The binder covers an acidic surface of a DUF2285 domain-containing protein from Mesorhizobium, where glutamate-rich helices and loops lie beside a hydrophobic patch of tryptophan, proline and valine. All structures and outcomes here are computed predictions, not laboratory measurements.

Target sequence: MPNKASAVSTHVPWSGHLTAYDREHQPIFLMLLQAWFEEAGVEEMAEILGIDPWEEPVRARDAVRSHLDRLVWQLLTTGLFKD

The starting antibody Fv, numbered sequentially along each chain: VH: QVQLQESGPGLVAPSQSLSITCTVSGFRFKSHSFNWVRQPPGKGLEWLGMIDSNGSTRYNSALKSRLSISKDNSKSQVFLKMNSLHTDDTARYYCARDKDYSLLYWGQGTTVTVSS VL: DIVLTQSPASLSASVGETVTITCRASGNVYEQLAWYQQKQGKSPQLLVYYGSNLADGVPSRFSGSGSGTQYSLKINSLQPDDFGSYYCQHSVKGPTFGGGTKLEIK

Predicted starting complex, target first:
Amino acid sequence: MPNKASAVSTHVPWSGHLTAYDREHQPIFLMLLQAWFEEAGVEEMAEILGIDPWEEPVRARDAVRSHLDRLVWQLLTTGLFKD
Amino acid sequence: QVQLQESGPGLVAPSQSLSITCTVSGFRFKSHSFNWVRQPPGKGLEWLGMIDSNGSTRYNSALKSRLSISKDNSKSQVFLKMNSLHTDDTARYYCARDKDYSLLYWGQGTTVTVSS
Amino acid sequence: DIVLTQSPASLSASVGETVTITCRASGNVYEQLAWYQQKQGKSPQLLVYYGSNLADGVPSRFSGSGSGTQYSLKINSLQPDDFGSYYCQHSVKGPTFGGGTKLEIK
């Protein structure tokens, strides 16, 4: 479920620094990280992003890819999810 | 170490109902989608239906009126019920876990024979 | 509903040969097409997803290709272990299988 932050984008805004999008959607990125560790597929990840993977399969794939790419950047370059 | 195992009645009379249970281990059950597929002897694979992580179901349109899929997250089990059985429903019944629009992990299947 | 038609329904080939199996869809499946191998008496095993991505552990002599409504599975240098049945499957509005192709090794 999205919080009061802006709606989920199909294509994550990209920057070499943390963005407002990253901060506003932190709970979604955490849910995607958990889904990734549990070996969930595009379908489950799209549902986390609020996209119906069966009705909008191209959008689902694009959005999941975009968010996973950003999540990997967050993990490798920041301490955003560091315990 | 992902494992799916089907358990069913073996032999069922025509006009009765079929109930099959898929027991799942090796991953967090409620985060995934599961499918039922059957294969009559000597024939191809036929998708029956699915249940997603949220509990929503989709069914093969030709069989929808006779099918019901449900799950119990606390037991890591998926259930298939099929009503009004015919001898043509004789098949091996599989459960499979969906990933990336594909059926990645399959159970061994359980054979159901519909006969008088 | 989108129907998948596999060709050929059966074929025989010798070890070392290259074979191609095709799958034609009655409508666009957006590369959401998978291929499965089923050896006699065994459960199906995923070979290819998204039209061309090999599943983990699948030998590189298998390859998938295609887009839109036309897809192919190619098996290079057939091995004795490759005989069995092959199925394509799309997932538009849920999984649907093709009729299968039986591959017999001479």

## Round 1

Heavy-chain Asn54 grazes target Glu47. Heavy-chain Tyr101, in CDR-H3, lies against target Val42, Glu43, Pro53, Trp54, Pro57 and Arg61 and hydrogen-bonds to the Pro53 backbone. How does heavy-chain N54Y/Y101N compare with the start?

Result: It is expected to be a much weaker binder, and no reliable complex emerges. Losing the well-surrounded ring at 101 is a plausible cause, though the two mutations cannot be separated.

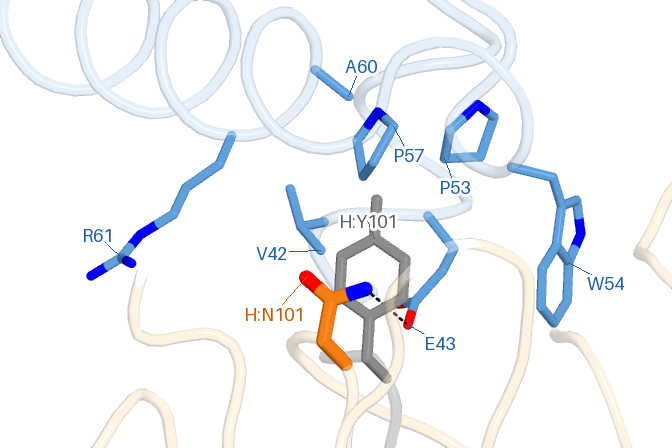
Heavy-chain Y101N near target Val42, Glu43, Pro53 and Trp54, with the old side chain gray, the new one orange and target residues blue. Dashes in these pictures mark polar contacts in a single prediction; the description keeps to bonds found in a majority of the models.

## Round 2

Heavy-chain Arg28, in CDR-H1, rests against target Glu38 and forms a salt bridge with it. What does R28K do?

Result: The predicted effect is positive, and this becomes the running best. Lys28 still touches Glu38, without the salt bridge. Heavy-chain Ser31 gains contact with Glu38, while heavy-chain His32 leaves target Ala40. The loop may settle better, but the contacts offer no clear explanation.

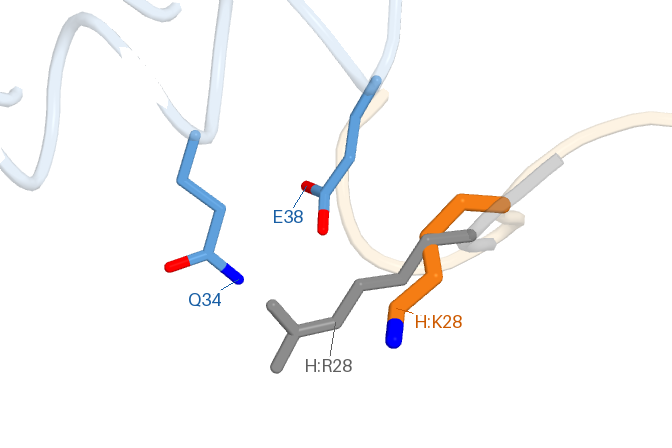
Heavy-chain R28K beside target Gln34 and Glu38.

## Round 3

Heavy-chain Arg58, in CDR-H2, forms salt bridges with target Asp52 and Glu55 and leans on Trp54. How does R58Q fare?

Result: It is expected to hurt, so Arg58 stays. Gln58 only brushes Trp54, and heavy-chain Ser31 and His32 lose contacts with target Glu38. Removing a positive charge from this acidic corner probably contributes.

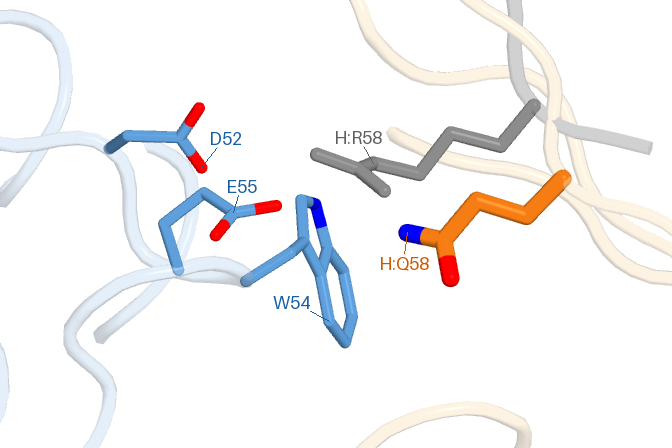
Heavy-chain R58Q with target Asp52, Trp54 and Glu55.

## Round 4

Heavy-chain Lys28 touches target Glu38, and light-chain Tyr50 touches target Arg61. Heavy-chain Asp100 hydrogen-bonds to target Val42 and Glu43, despite sharing the latter's charge. What follows from heavy-chain K28N/D100P with light-chain Y50R?

Result: The variant scores far below the running best and cannot be placed reliably. Proline lacks a backbone NH and may distort CDR-H3, while Arg50 could repel Arg61. No single mutation can be blamed.

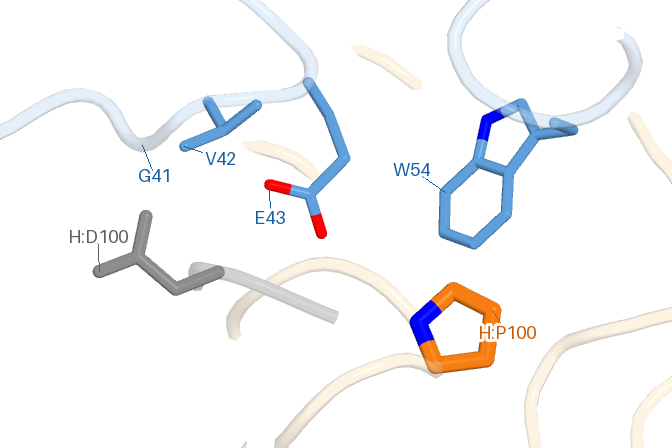
Heavy-chain D100P laid onto the earlier design's pose, near target Gly41, Val42, Glu43 and Trp54.

## Round 5

Heavy-chain Asp52 sits close to the like-charged target Glu47, and heavy-chain Lys28 contacts target Glu38. What is the effect of heavy-chain K28Y/D52L?

Result: The pair is expected to help and is carried forward. Tyr28 covers target Phe37 as well as Glu38, and Leu52 meets target Trp54, although heavy-chain Arg58 loses its salt bridge to target Asp52. Added hydrophobic contact and less repulsion are likely reasons, with each mutation's share unknown.

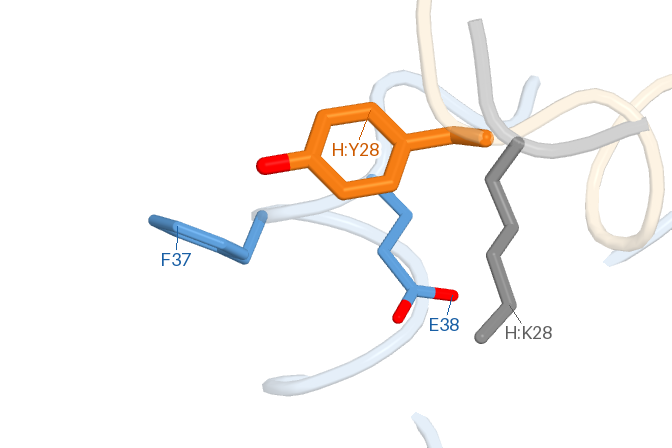
Heavy-chain K28Y beside target Phe37 and Glu38.

## Round 6

Heavy-chain Asn54 skims target Glu47, while heavy-chain Arg58 touches target Trp54 and pairs with Glu55. Where does heavy-chain N54S/R58Q stand?

Result: It scores about level with the running best, which is kept. Ser54 hydrogen-bonds to Glu47, and Gln58 holds Trp54 without the salt bridge. Light-chain Tyr30 gains a backbone hydrogen bond to target Arg61, while heavy-chain Ser33 loses one to target Glu44. The gains and losses appear to cancel.

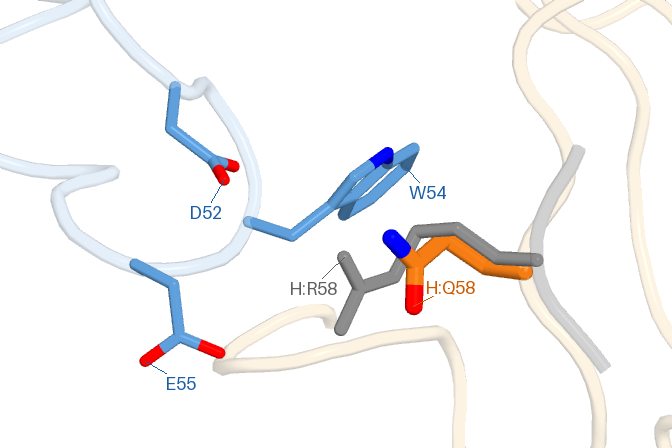
Heavy-chain R58Q with target Asp52, Trp54 and Glu55.

## Round 7

Heavy-chain His32 hydrogen-bonds to the backbone of target Glu38, and heavy-chain Tyr101 nestles between target Val42, Glu43, Pro53, Trp54 and Pro57. How does heavy-chain H32R/Y101R perform?

Result: The predicted effect is strongly negative, leaving no dependable binding mode. Although the target is acidic, the surroundings of position 101 are largely nonpolar and probably suit arginine poorly. Arg32 may also contribute.

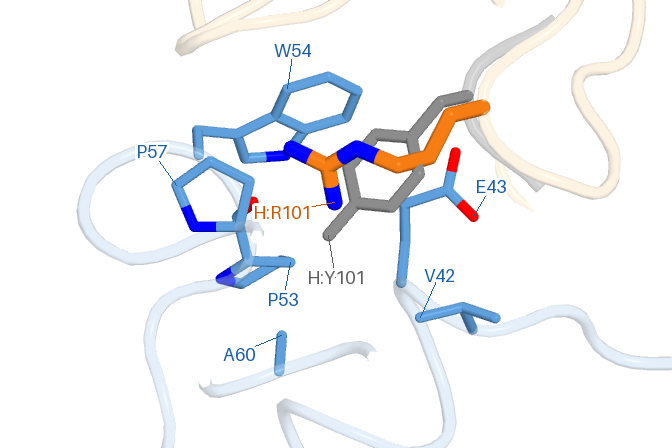
Heavy-chain Y101R laid onto the earlier design's pose, among target Val42, Glu43, Pro53, Trp54 and Pro57.

## Round 8

Heavy-chain Tyr28 lies over target Phe37 and Glu38, whereas light-chain Val92, in CDR-L3, has no lasting target contact. What happens with heavy-chain Y28S and light-chain V92R?

Result: This variant is expected to be a weaker binder and is set aside. Ser28 keeps Glu38 but loses Phe37, and Arg92 only grazes target Trp54 and Pro57. The lost aromatic contact may explain the drop, though Arg92 could share responsibility.

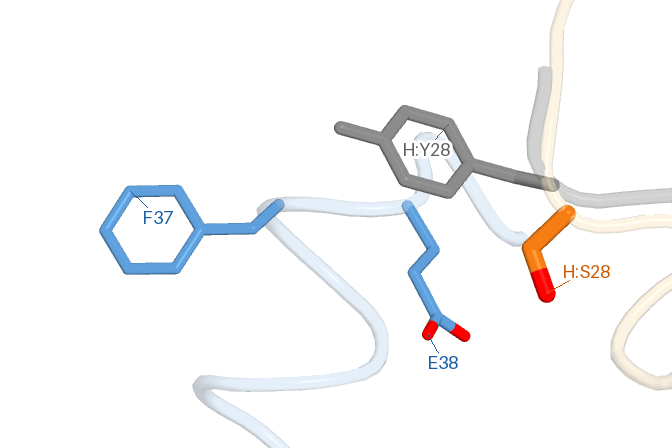
Heavy-chain Y28S beside target Phe37 and Glu38.

## Round 9

Heavy-chain Ser31 hydrogen-bonds to target Glu38, heavy-chain Ser56 has no steady partner, and light-chain Gln32 touches target Pro57. How does heavy-chain S31L/S56K with light-chain Q32L compare?

Result: It scores below the running best and is dropped. Leu31 touches Glu38 but cannot replace the hydroxyl's hydrogen bond, Lys56 finds no partner, and Leu32 simply keeps the Pro57 contact. A polar bond seems to be lost for nothing in return.

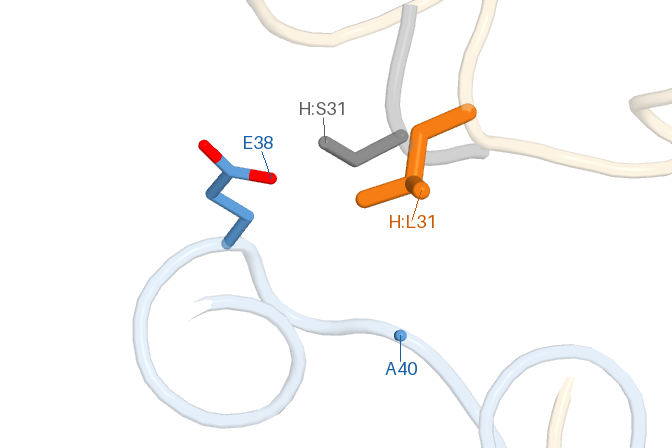
Heavy-chain S31L near target Glu38 and Ala40.

## Round 10

In CDR-H2, Asn54 brushes target Glu47, Ser56 makes no steady contact, and Arg58 engages target Trp54 and Glu55. What does heavy-chain N54S/S56R/R58Q do?

Result: A stronger binder is predicted, and all three mutations join the running best. Arg56 forms salt bridges with target Glu47 and Asp52 and rests on Trp54. Ser54 hydrogen-bonds to Glu47, and Gln58 retains Trp54. Heavy-chain Leu52 gains target Glu43, while heavy-chain Tyr101 loses Trp54 and light-chain Gln32 loses target Pro57.

Since N54S/R58Q alone is neutral in round 6, S56R earns the credit in this setting. Its broad guanidinium group can span two carboxylates, which may be why it engages where Lys56, with different neighbours, does not.

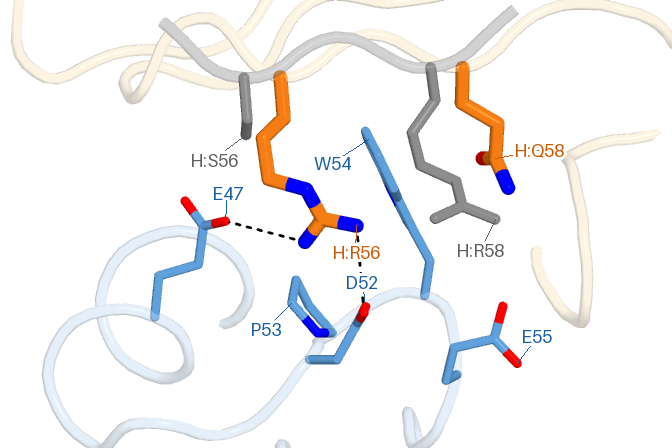
Heavy-chain S56R/R58Q with target Glu47, Asp52, Pro53, Trp54 and Glu55.

## Round 11

Heavy-chain Arg56 bridges target Glu47 and Asp52, heavy-chain Tyr101 contacts target Val42, Glu43, Pro53 and Pro57, and light-chain Tyr50 meets target Arg61. What comes of heavy-chain R56T/Y101E with light-chain Y50N?

Result: These mutations are expected to hurt greatly, and the binder's placement becomes uncertain. Threonine cannot form salt bridges, two rings disappear, and Glu101 would bring negative charge near target Glu43. Any of these could matter.

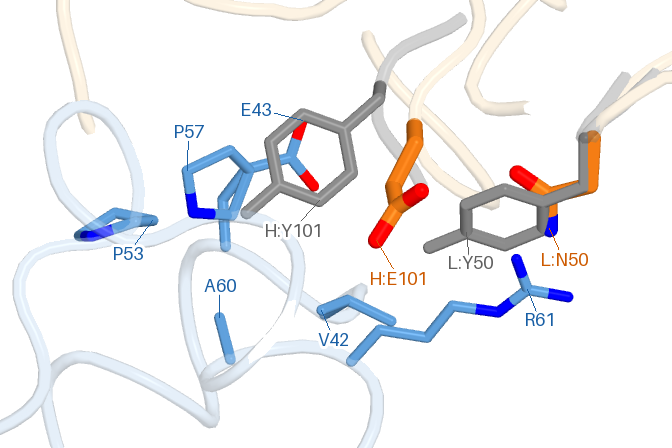
Heavy-chain Y101E and light-chain Y50N laid onto the earlier design's pose, near target Val42, Glu43, Pro53, Pro57 and Arg61.

## Round 12

Heavy-chain Tyr28 covers target Phe37 and Glu38, heavy-chain Arg56 holds target Glu47, Asp52 and Trp54, and light-chain Tyr50 touches target Arg61. How does heavy-chain Y28G/R56M with light-chain Y50I fare?

Result: It scores far below the running best, with no trustworthy complex. Glycine offers no side chain, methionine no charge and isoleucine no ring, so three separate contact sites are probably weakened together.

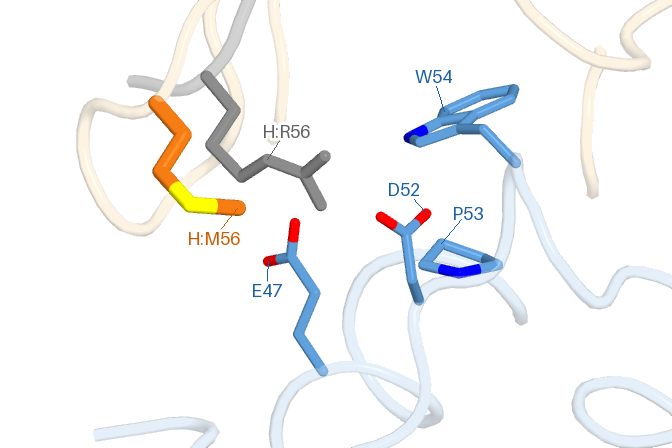
Heavy-chain R56M with target Glu47, Asp52, Pro53 and Trp54.

## Round 13

Heavy-chain Ser33 hydrogen-bonds to target Glu44, and heavy-chain Tyr101 bonds to the Pro53 backbone from its hydrophobic niche. What is the effect of heavy-chain S33N/Y101R?

Result: The predicted effect is heavily negative, and no credible arrangement is found. Y101R is shared with round 7, making it the likelier cause, although the larger Asn33 might also crowd Glu44.

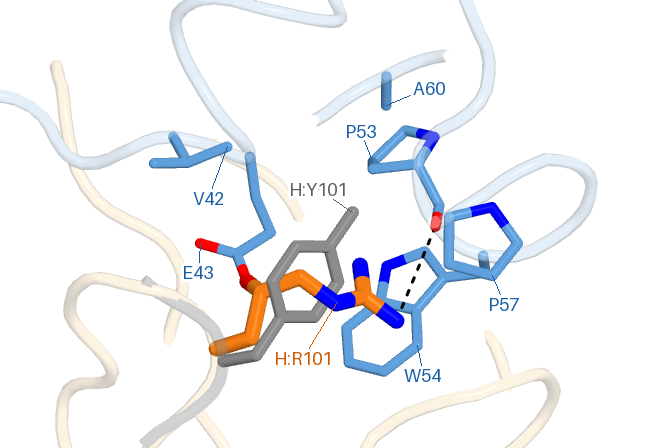
Heavy-chain Y101R among target Val42, Glu43, Pro53, Trp54 and Pro57.

## Round 14

Heavy-chain Tyr101 contacts target Val42, Glu43, Pro53 and Pro57. What does Y101K do on its own?

Result: A far weaker binder is expected, with no reliable placement. This time the loss belongs to position 101 alone. Asparagine, arginine, glutamate and lysine all appear in much poorer designs, suggesting that the site needs tyrosine's flat ring and perhaps its hydroxyl, which charge cannot replace.

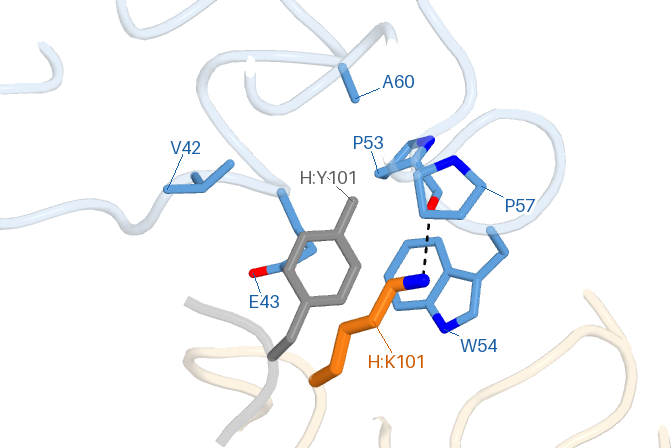
Heavy-chain Y101K among target Val42, Glu43, Pro53, Trp54 and Pro57.

## Round 15

Heavy-chain Tyr28 rests on target Phe37 and Glu38, and heavy-chain Leu52 on target Glu43 and Trp54. How does heavy-chain Y28K/L52F compare?

Result: It scores far below the running best. Lys28 gains a salt bridge to Glu38 but loses Phe37, while Phe52 adds target Glu47 and Pro53. Heavy-chain Ser53 gains bonds to target Glu44, and Tyr101 regains Trp54. However, heavy-chain Ser54, Arg56 and Arg97 lose contacts with target Glu47, Trp54 and Glu39, respectively. The bulkier Phe52 may displace its neighbours, but the contacts do not fully explain so large a drop.

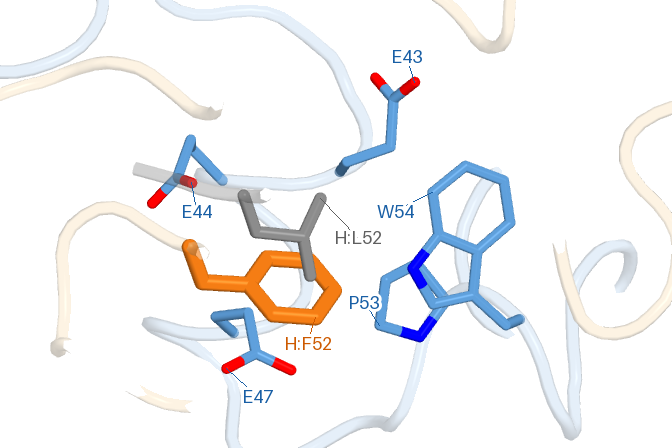
Heavy-chain L52F with target Glu43, Glu44, Glu47, Pro53 and Trp54.

## The overall best

The round 10 design, heavy-chain R28Y/D52L/N54S/S56R/R58Q relative to the start, is the overall best. It is expected to be a much stronger binder than the starting Fv, and its interface is predicted with confidence.

Final sequence: VH: QVQLQESGPGLVAPSQSLSITCTVSGFYFKSHSFNWVRQPPGKGLEWLGMILSSGRTQYNSALKSRLSISKDNSKSQVFLKMNSLHTDDTARYYCARDKDYSLLYWGQGTTVTVSS VL: DIVLTQSPASLSASVGETVTITCRASGNVYEQLAWYQQKQGKSPQLLVYYGSNLADGVPSRFSGSGSGTQYSLKINSLQPDDFGSYYCQHSVKGPTFGGGTKLEIK

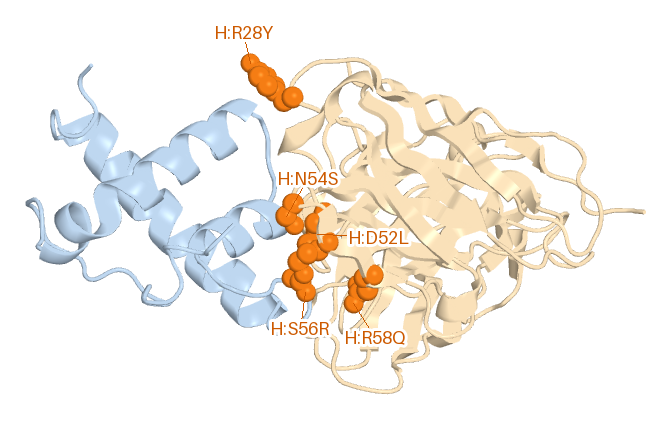
The whole final complex, with the target pale blue, the binder pale orange and side chains that differ from the start as orange spheres.

## What this target wants

The predictions favor tyrosine at heavy-chain 101, seated among target Val42, Glu43, Pro53 and Pro57, and arginine at heavy-chain 56, bridging target Glu47 and Asp52. They also favor, with less direct evidence, an aromatic ring at heavy-chain 28 for target Phe37 and a medium-sized hydrophobe at heavy-chain 52 for target Trp54. Small hydroxyl side chains at heavy-chain 31, 33 and 54 suit target Glu38, Glu44 and Glu47. Glutamine serves at heavy-chain 58 alongside Ser54 and Arg56.

The predictions argue against charged or small polar replacements for heavy-chain Tyr101. Proline at heavy-chain 100, phenylalanine at heavy-chain 52 and loss of light-chain Tyr50 also look risky, though each is tested only in combination. Even on this acidic surface, added positive charge is favored only where it reaches carboxylates without displacing an aromatic contact.